Client: My target is a coat protein from Norzivirales, possibly just one domain of it, and my binder is a helical minibinder.

Target sequence: MTWSLTTPITGGAQTGFTSPTYTIVADVAPDVNGKQSAVSALGGTQAGVTAHTVSSPFTITFIRPRNLKVVGKTNPVTGLLPNVAKNTWKLIVRKGVLPLVGQPASIMSINMTVEVPAGADSADPANVRAAFSAAIGALNQQSAGIGDSAVSGIF

Starting binder: SEELREWIRKIRAHVRRYVREAEEEGSPNAVVFARDLKERLEESLEDLREEYEDDEDWDEVAIQLSDAIKLLEEYIERQ

Co-folded model of the target and the binder:
């Protein structure tokens, strides 16, 4: 596993935040295939945000592919693969948020699910890499905008 | 496997600490997130069985994971 976050994490731009950073500590993932960090401290200006506690979770979890699948056999008549298995991994951010002041918190989650066709890592690494590059670039470009949409309800 | 043994040791310690801290805090939100953690561990128990049922340590890990889930359940019931 090559997932190794450094602390603090520099946050993307958000409306009302100034230079947000997130100090993390090692935490325990509820899956042996997971690596979890808890946000223990907040940097920059981000009024009203809470760090991780048992009553206000703020975690970042990476879940590696379970048993790595390999490309299967082609059909000897058609020359085609009958099905293509996928290797799945995930990045999950979980944050406790209030649905209404005075109510119990709820868990907001941001999930990035990656499904890589078995064999594509060897056969087509450039296109696999380009997908990650584009996804991260789009989120970076629209960091404040996606936060604005989430809090306004206007997409 | 050594990976499973290390993980279950950490999970058991984590759940015990979680419940201790939640009881000390006494917040209704801690109950909500204890339910969430319990659900995540229940999902892991099912998913990991499929992956690790042939692992020599699996029977013991499954017992210890079930015990951790029960510890959360007992905390939730006390609330």
């Amino acid at each position: 596993m090559t997932w190794s976050l450094t602390t603090p994490i520099t946050g993307g731009a958000q409306t009302g935040f100034t230079s947000p950073t997130y100090t993390i500590v090692a935490d325990v993932a509820p899956d042996v295939n997971g690596k979890q960090s808890a946000v223990s401290a907040l940097g920059g200006t981000q009024a009203g945000v809470t760090a991780h506690t048992v009553s206000s979770p703020f975690t970042i979890t990476f879940i590696r592919p379970r048993n790595l699948k390999v490309v299967g056999k082609t059909n000897p008549v058609t020359g085609l693969l009958p099905n293509v298995a996928k290797n799945t991994w995930k990045l999950i951010v979980r944050k406790g948020v209030l649905p209404l002041v005075g109510q119990p918190a709820s868990i907001m989650s941001i999930n990035m699910t990656v499904e890589v066709p078995a064999g594509a890592d060897s056969a087509d690494p450039a296109n696999v890499r380009a997908a990650f590059s584009a996804a991260i670039g789009a989120l970076n470009q629209q960091s404040a905008g996606i936060g604005d949409s989430a809090v306004s309800g206007i997409f | 496997s050594e990976e499973l043994r290390e993980w279950i040791r950490k999970i058991r310690a984590h759940v015990r600490r979680y419940v201790r801290e939640a009881e000390e805090e006494g917040s209704p939100n801690a109950v909500v997130f204890a339910r969430d953690l319990k659900e995540r561990l229940e999902e892991s128990l099912e998913d990991l069985r499929e992956e690790y049922e042939d692992d020599e340590d699996w029977d013991e890990v499954a017992i210890q994971l079930s015990d951790a889930i029960k510890l959360l359940e007992e905390y939730i019931e006390r609330q």

Where does the binder sit?

Consultant: Mostly on loops. Its first two helices cover the target's Asp27 to Asn33 stretch, with Arg64 and Arg66 toward one end, Val54, Ser55, Pro57 and Pro104 toward the other, and Arg94 on a strand between. All structures and binding changes here are computed by a prediction model, not measured.

Client: Each candidate alters the parent, the best binder so far. Would Leu41→Lys with Glu50→Asp count as affinity maturation?

Consultant: No, predicted affinity erodes sharply, and no reliable pose emerges. In helix 2, Leu41 rests on target Pro30, while Glu50 has no steady contact. Placing a charge against that nonpolar ring is the likelier problem.

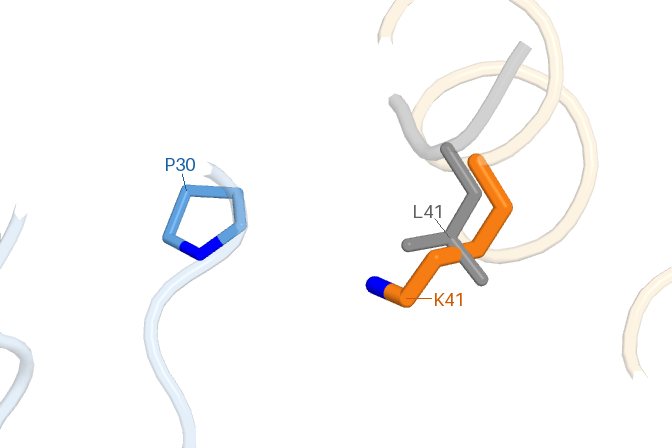
Leu41→Lys near target Pro30, with the old side chain gray, the new one orange and target residues blue. Each close-up shows one of several predicted models, with close polar atoms joined by dashes; some don't hold up in repeat predictions, and the text doesn't count them.

Client: Is binding enhanced by Glu51→Gln?

Consultant: Yes, it is predicted to be, and this becomes the parent. Glu51 in helix 2 forms a salt bridge with target Arg66. Glutamine gives that up but hydrogen-bonds to the Arg66 backbone and target Asn33, probably helped by an amide that can donate as well as accept.

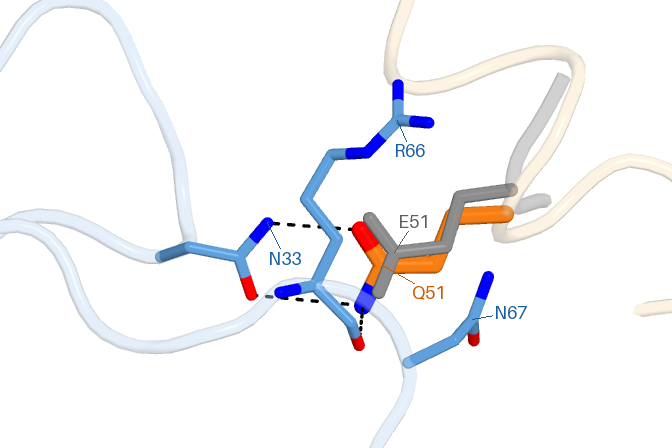
Glu51→Gln with target Asn33, Arg66 and Asn67.

Client: After Glu3→Met, does binding go down?

Consultant: Yes, in the model it does. Methionine keeps this helix 1 position against target Val32 but cannot pair with target Arg64. Binder Asp47 also loses its salt bridge to target Arg66.

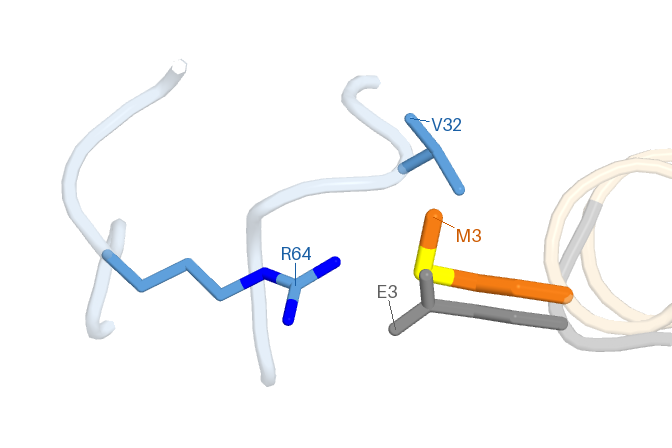
Glu3→Met with target Val32 and Arg64.

Client: Is Leu41→Arg favourable?

Consultant: No, it is computed to be strongly unfavourable, with no dependable pose. This substitution comes alone, which supports the idea that target Pro30 needs a nonpolar partner here.

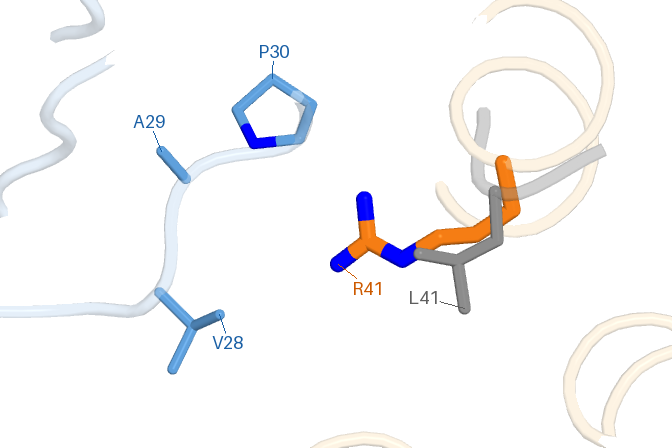
Leu41→Arg near target Val28, Ala29 and Pro30.

Client: Briefly: Ile11→Leu, Asp47→Leu, Ser66→Thr and binding?

Consultant: They improve predicted binding, and all are carried forward. Leu11 in helix 1 meets target Val28 as isoleucine does. Leu47 in helix 2 lies against target Arg66 without aspartate's salt bridge, and binder Thr66 in helix 3 has no steady contact. These contacts leave the gain unexplained.

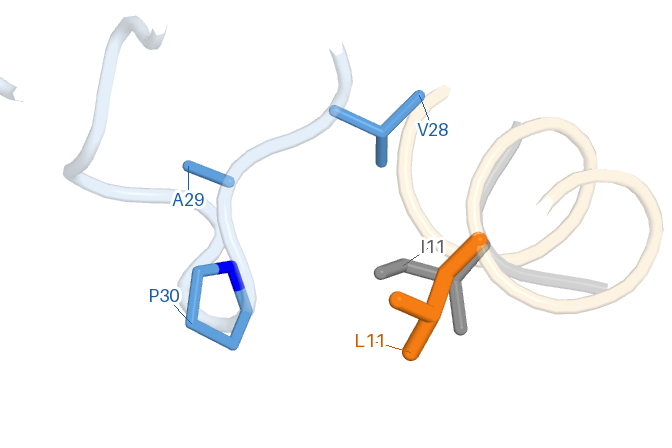
Ile11→Leu with target Val28, Ala29 and Pro30.

Client: Do Lys10→Arg, Arg40→Gln and Leu47→Asp mature affinity?

Consultant: No, modelled affinity stays flat, so the parent stands. Arg10 in helix 1 meets target Val28 more fully, and Asp47 regains its salt bridge. In helix 2, Gln40 keeps target Pro30 and removes a positive charge beside target Arg94, but loses a hydrogen bond to target Gln36. Gains and losses may cancel.

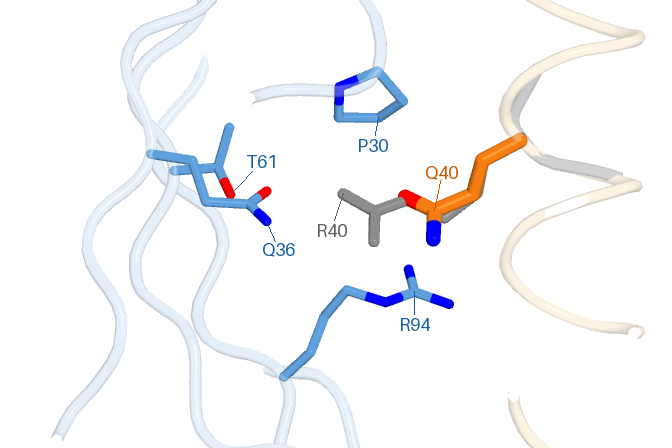
Arg40→Gln with target Pro30, Gln36, Thr61 and Arg94.

Client: Does Leu48→Ala enhance binding?

Consultant: No, predicted binding is greatly diminished. Leu48 in helix 2 presses on target Val32, which alanine cannot reach. Binder Glu3 and Leu4 also lose that valine, and Trp7 loses target Pro30, suggesting that the leucine supports a whole nonpolar cluster.

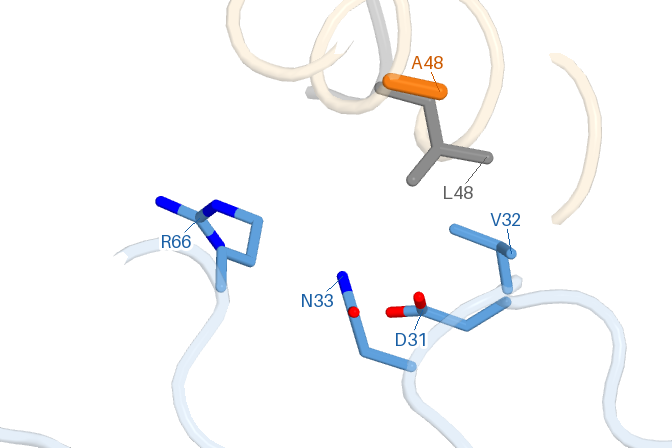
Leu48→Ala with target Asp31, Val32, Asn33 and Arg66.

Client: With Leu11→Trp and Asn29→Ile, does binding drop?

Consultant: Yes, steeply in the prediction, which finds no convincing pose. Tryptophan may be too bulky against target Val28, and isoleucine cannot reproduce the side-chain hydrogen bond from Asn29, early in helix 2, to the target's Ala105 backbone. Either could be responsible.

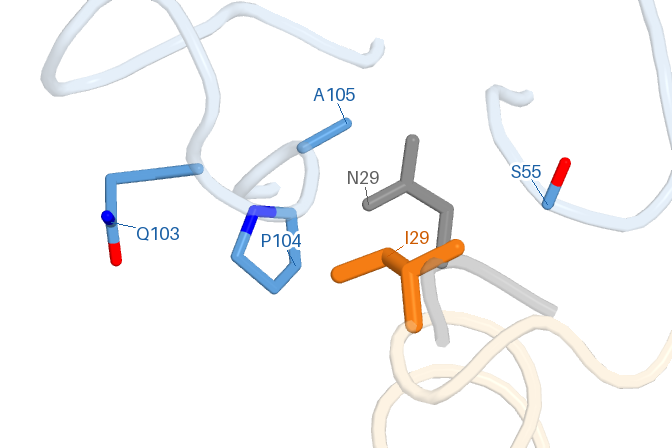
Asn29→Ile near target Ser55, Gln103, Pro104 and Ala105.

Client: Is Phe33→Lys with Arg40→Leu a favourable change?

Consultant: No, the model finds it unfavourable. Phe33 in helix 2 fills a broad patch including target Pro57, Ala105 and Ile107. Lysine hydrogen-bonds to target His52 and the Thr53 backbone but covers less of that patch. Leu40 drops the bond to target Gln36, so the blame may be shared.

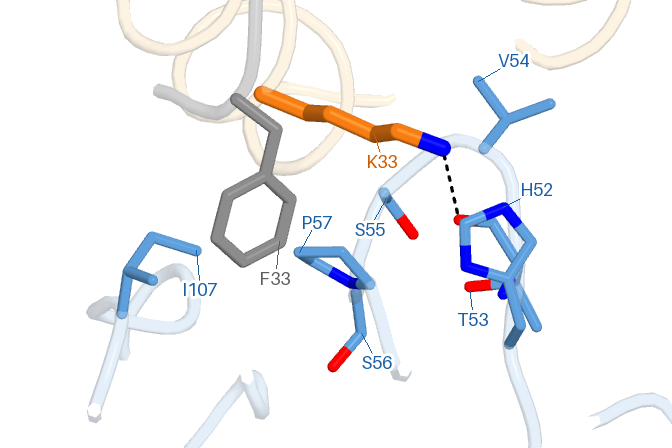
Phe33→Lys with target His52, Thr53, Val54, Ser55, Pro57 and Ile107.

Client: What does Phe33→Tyr do to binding?

Consultant: It has no real predicted effect, and the parent stays. Tyrosine keeps only target Pro57 from that patch, while binder Ser27 gains a hydrogen bond to target Ser55. An aromatic ring may suffice, though the contacts hardly explain the tie.

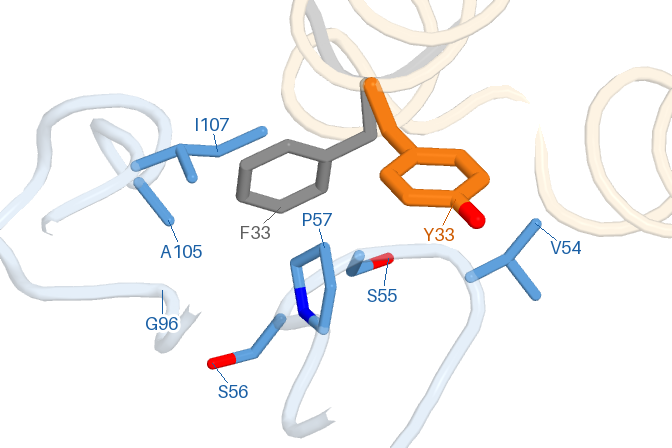
Phe33→Tyr with target Val54, Ser55, Pro57, Ala105 and Ile107.

Client: Would Ala22→Ser with Arg40→Gly be affinity-maturing?

Consultant: No, computed affinity erodes badly. Position 22 in helix 1 only grazes target Val54 either way. Glycine gives up target Gln36 and Arg94, scarcely reaches Pro30 and tends to destabilize helices, making it the stronger suspect.

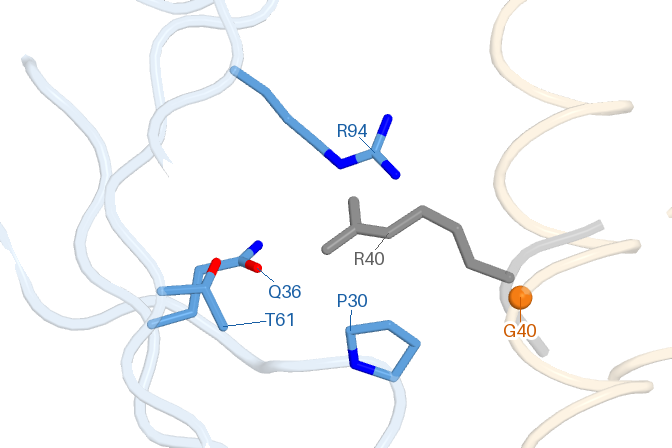
Arg40→Gly with target Pro30, Gln36, Thr61 and Arg94.

Client: Is binding enhanced by Leu4→Phe, Leu48→Val and Tyr52→Arg?

Consultant: No, it is expected to be much diminished. All three parent residues surround target Val32. Phe4 still touches it, but Val48 and Arg52 do not, which plausibly opens up the cluster.

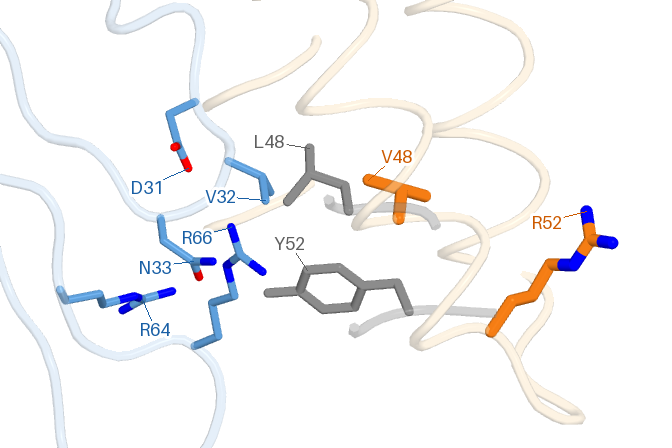
Leu48→Val and Tyr52→Arg with target Asp31, Val32, Asn33, Arg64 and Arg66.

Client: Does binding fall after the binder's Val32→Tyr, Leu48→Val and Gln51→Met?

Consultant: Yes, predicted binding falls a long way. Tyr32 in helix 2 loses valine's faint contact with target Pro104 and Ala105, and Met51 lacks glutamine's hydrogen bonds. Val48 still reaches target Val32, but binder Glu3 and Leu4 slip off it, echoing the alanine candidate.

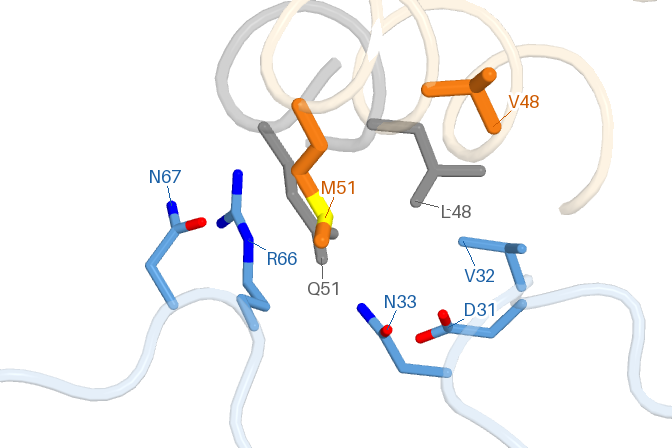
Gln51→Met and Leu48→Val with target Val32, Asn33, Arg66 and Asn67.

Client: Are Glu3→Gln, Trp7→Met and Tyr52→Phe favourable together?

Consultant: No, they are modelled as very unfavourable, leaving no trustworthy pose. Trp7 in helix 1 spans target Pro30 to Val32 and hydrogen-bonds to the target's Ala29 backbone, which methionine cannot mimic. The salt bridge to target Arg64 is also removed, so tryptophan's share is uncertain.

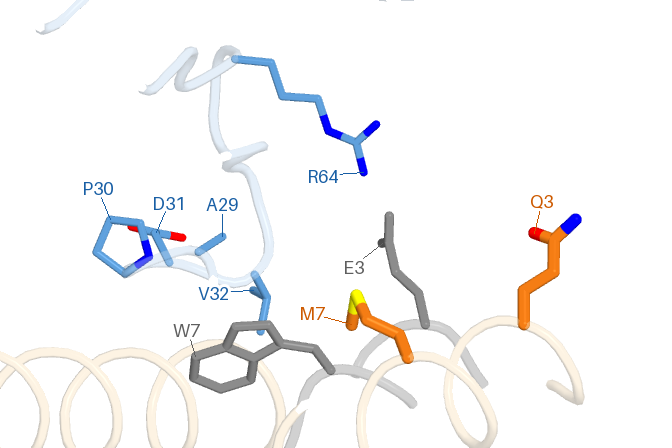
Trp7→Met and Glu3→Gln near target Ala29, Pro30, Asp31, Val32 and Arg64.

Client: In short, how do Tyr18→Phe, Leu37→Phe and Leu47→Val affect binding?

Consultant: Hardly at all in the prediction, so none is kept. Phe18 in helix 1 stays against target Val54 without tyrosine's hydrogen bond to its backbone, which appears dispensable. Position 37 still just brushes target Pro30, and Val47 still meets target Arg66.

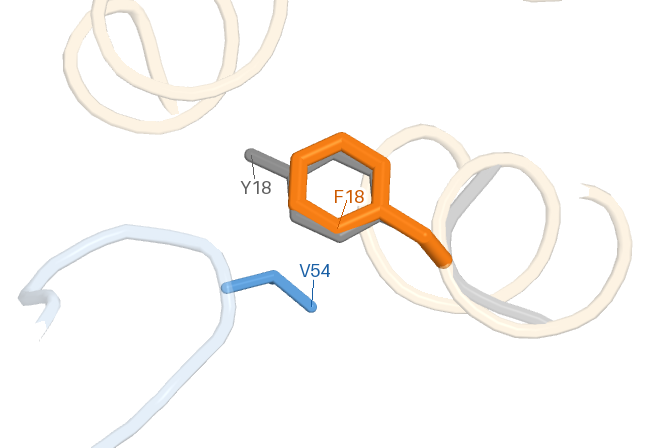
Tyr18→Phe with target Val54.

Client: Does Glu25→Asp with Pro28→Glu mature affinity?

Consultant: Yes, predicted affinity rises, making this the parent. The shorter Asp25, late in helix 1, keeps the hydrogen bond to target Ser55 and adds contact with Val54. Glu28, starting helix 2, meets target Pro104 more fully than proline does. A closer fit may explain the gain, although binder Tyr18 loses its hydrogen bond.

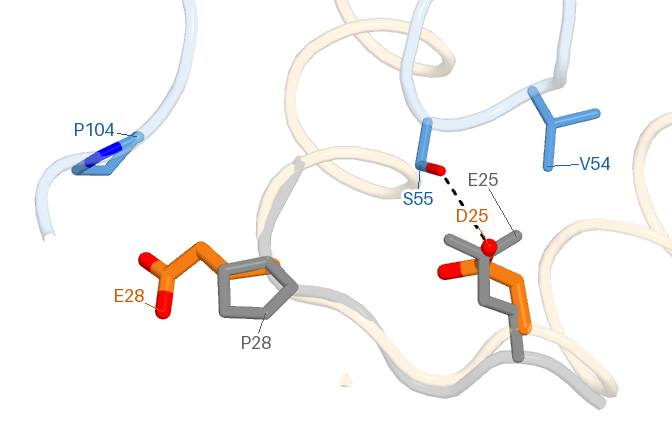
Glu25→Asp and Pro28→Glu with target Val54, Ser55 and Pro104.

Client: Do Phe33→Met and Arg40→Glu enhance binding?

Consultant: No, modelled binding is diminished. Methionine gains target Val54 but loses Ala105 and Ser106, and may fill the patch less well than a flat ring. Glu40 forms a salt bridge with target Arg94, while binder Asp36 loses its own.

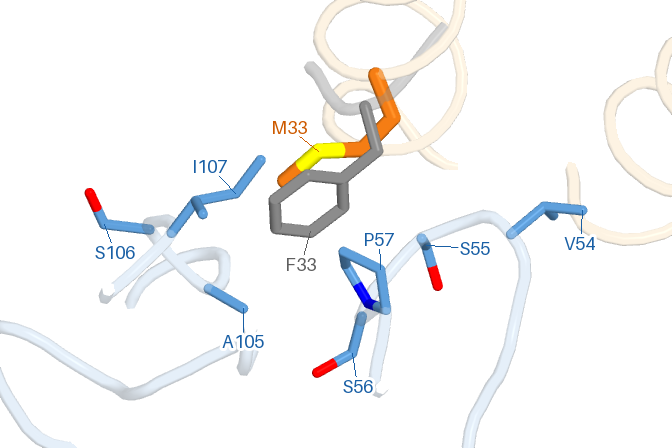
Phe33→Met with target Val54, Ser55, Pro57, Ala105, Ser106 and Ile107.

Client: And does it go down with Phe33→Met, Arg40→Gln and Leu48→Met?

Consultant: Yes, the prediction has it going down. Met48 holds target Val32 and adds Asp31, while Gln40 keeps only target Pro30. Met33 again replaces the ring and is a plausible cause, since Gln40 also appears in a neutral candidate, but it is never tested alone.

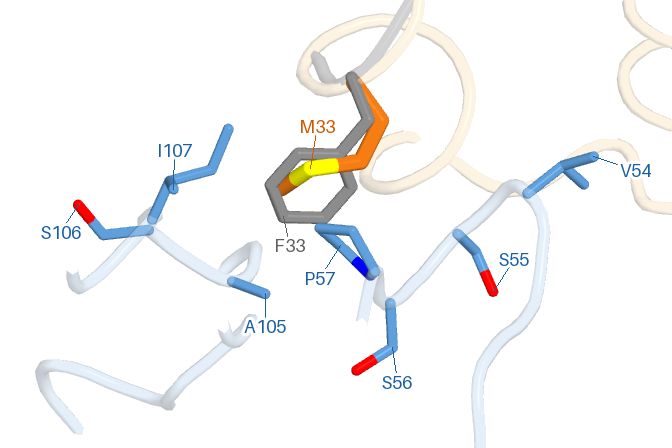
Phe33→Met with target Val54, Ser55, Pro57, Ala105 and Ile107.

Client: Is the combination of His14→Lys, Ala30→Ile and Arg40→Glu favourable?

Consultant: Yes, it is predicted to be, and all three are kept. Lys14 in helix 1 retains histidine's contact with target Val28, adding a hydrogen bond to its backbone and a salt bridge to target Asp27. Ile30 in helix 2 settles against target Val54 and Ser55, which alanine only skims. Glu40, now with Phe33 intact, replaces repulsion from target Arg94 with a salt bridge. No single substitution can take the credit.

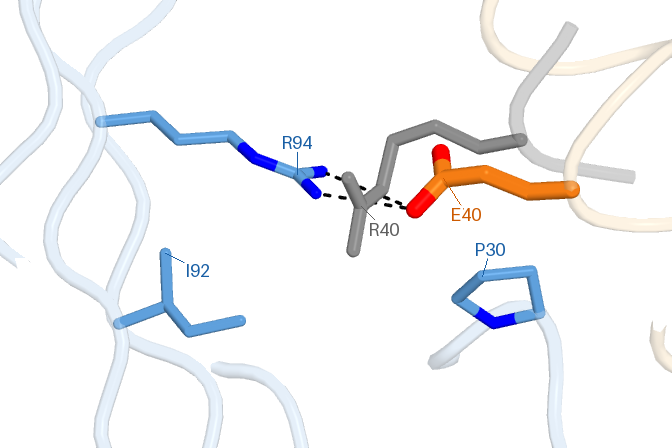
Arg40→Glu with target Pro30, Ile92 and Arg94.

Client: Which design is best overall?

Consultant: That last candidate, which is predicted to bind far better than the start, with a confidently modelled interface. It carries Ile11→Leu, His14→Lys, Glu25→Asp, Pro28→Glu, Ala30→Ile, Arg40→Glu, Asp47→Leu, Glu51→Gln and Ser66→Thr.

Final binder: SEELREWIRKLRAKVRRYVREAEEDGSENIVVFARDLKEELEESLELLREQYEDDEDWDEVAIQLTDAIKLLEEYIERQ

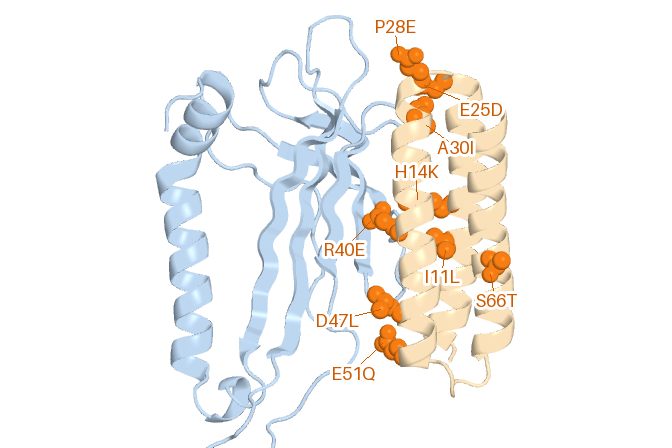
The final complex, with the target pale blue, the binder pale orange and side chains that differ from the start as orange spheres.

Client: So what does this target want from a binder?

Consultant: The predictions favor nonpolar cover for target Pro30 and Val32, from binder Leu41, Leu48 and Trp7, supported by Leu4 and Tyr52. They also favor an aromatic ring at binder position 33, over target Pro57.

Around that core, they favor an acid at binder position 3 for target Arg64, and glutamine at 51 for target Asn33 and the Arg66 backbone. With less certainty, because these change only in groups, they favor Lys14 for target Asp27, Glu40 for target Arg94, and Asp25, Asn29 and Ile30 along the target's Val54 and Pro104 loops. Binder position 47 seems tolerant.

The predictions argue against positive charge at binder position 41 and a smaller side chain at 48. More tentatively, they argue against glycine at 40, great bulk at 11 and losing the ring at 7 or 33.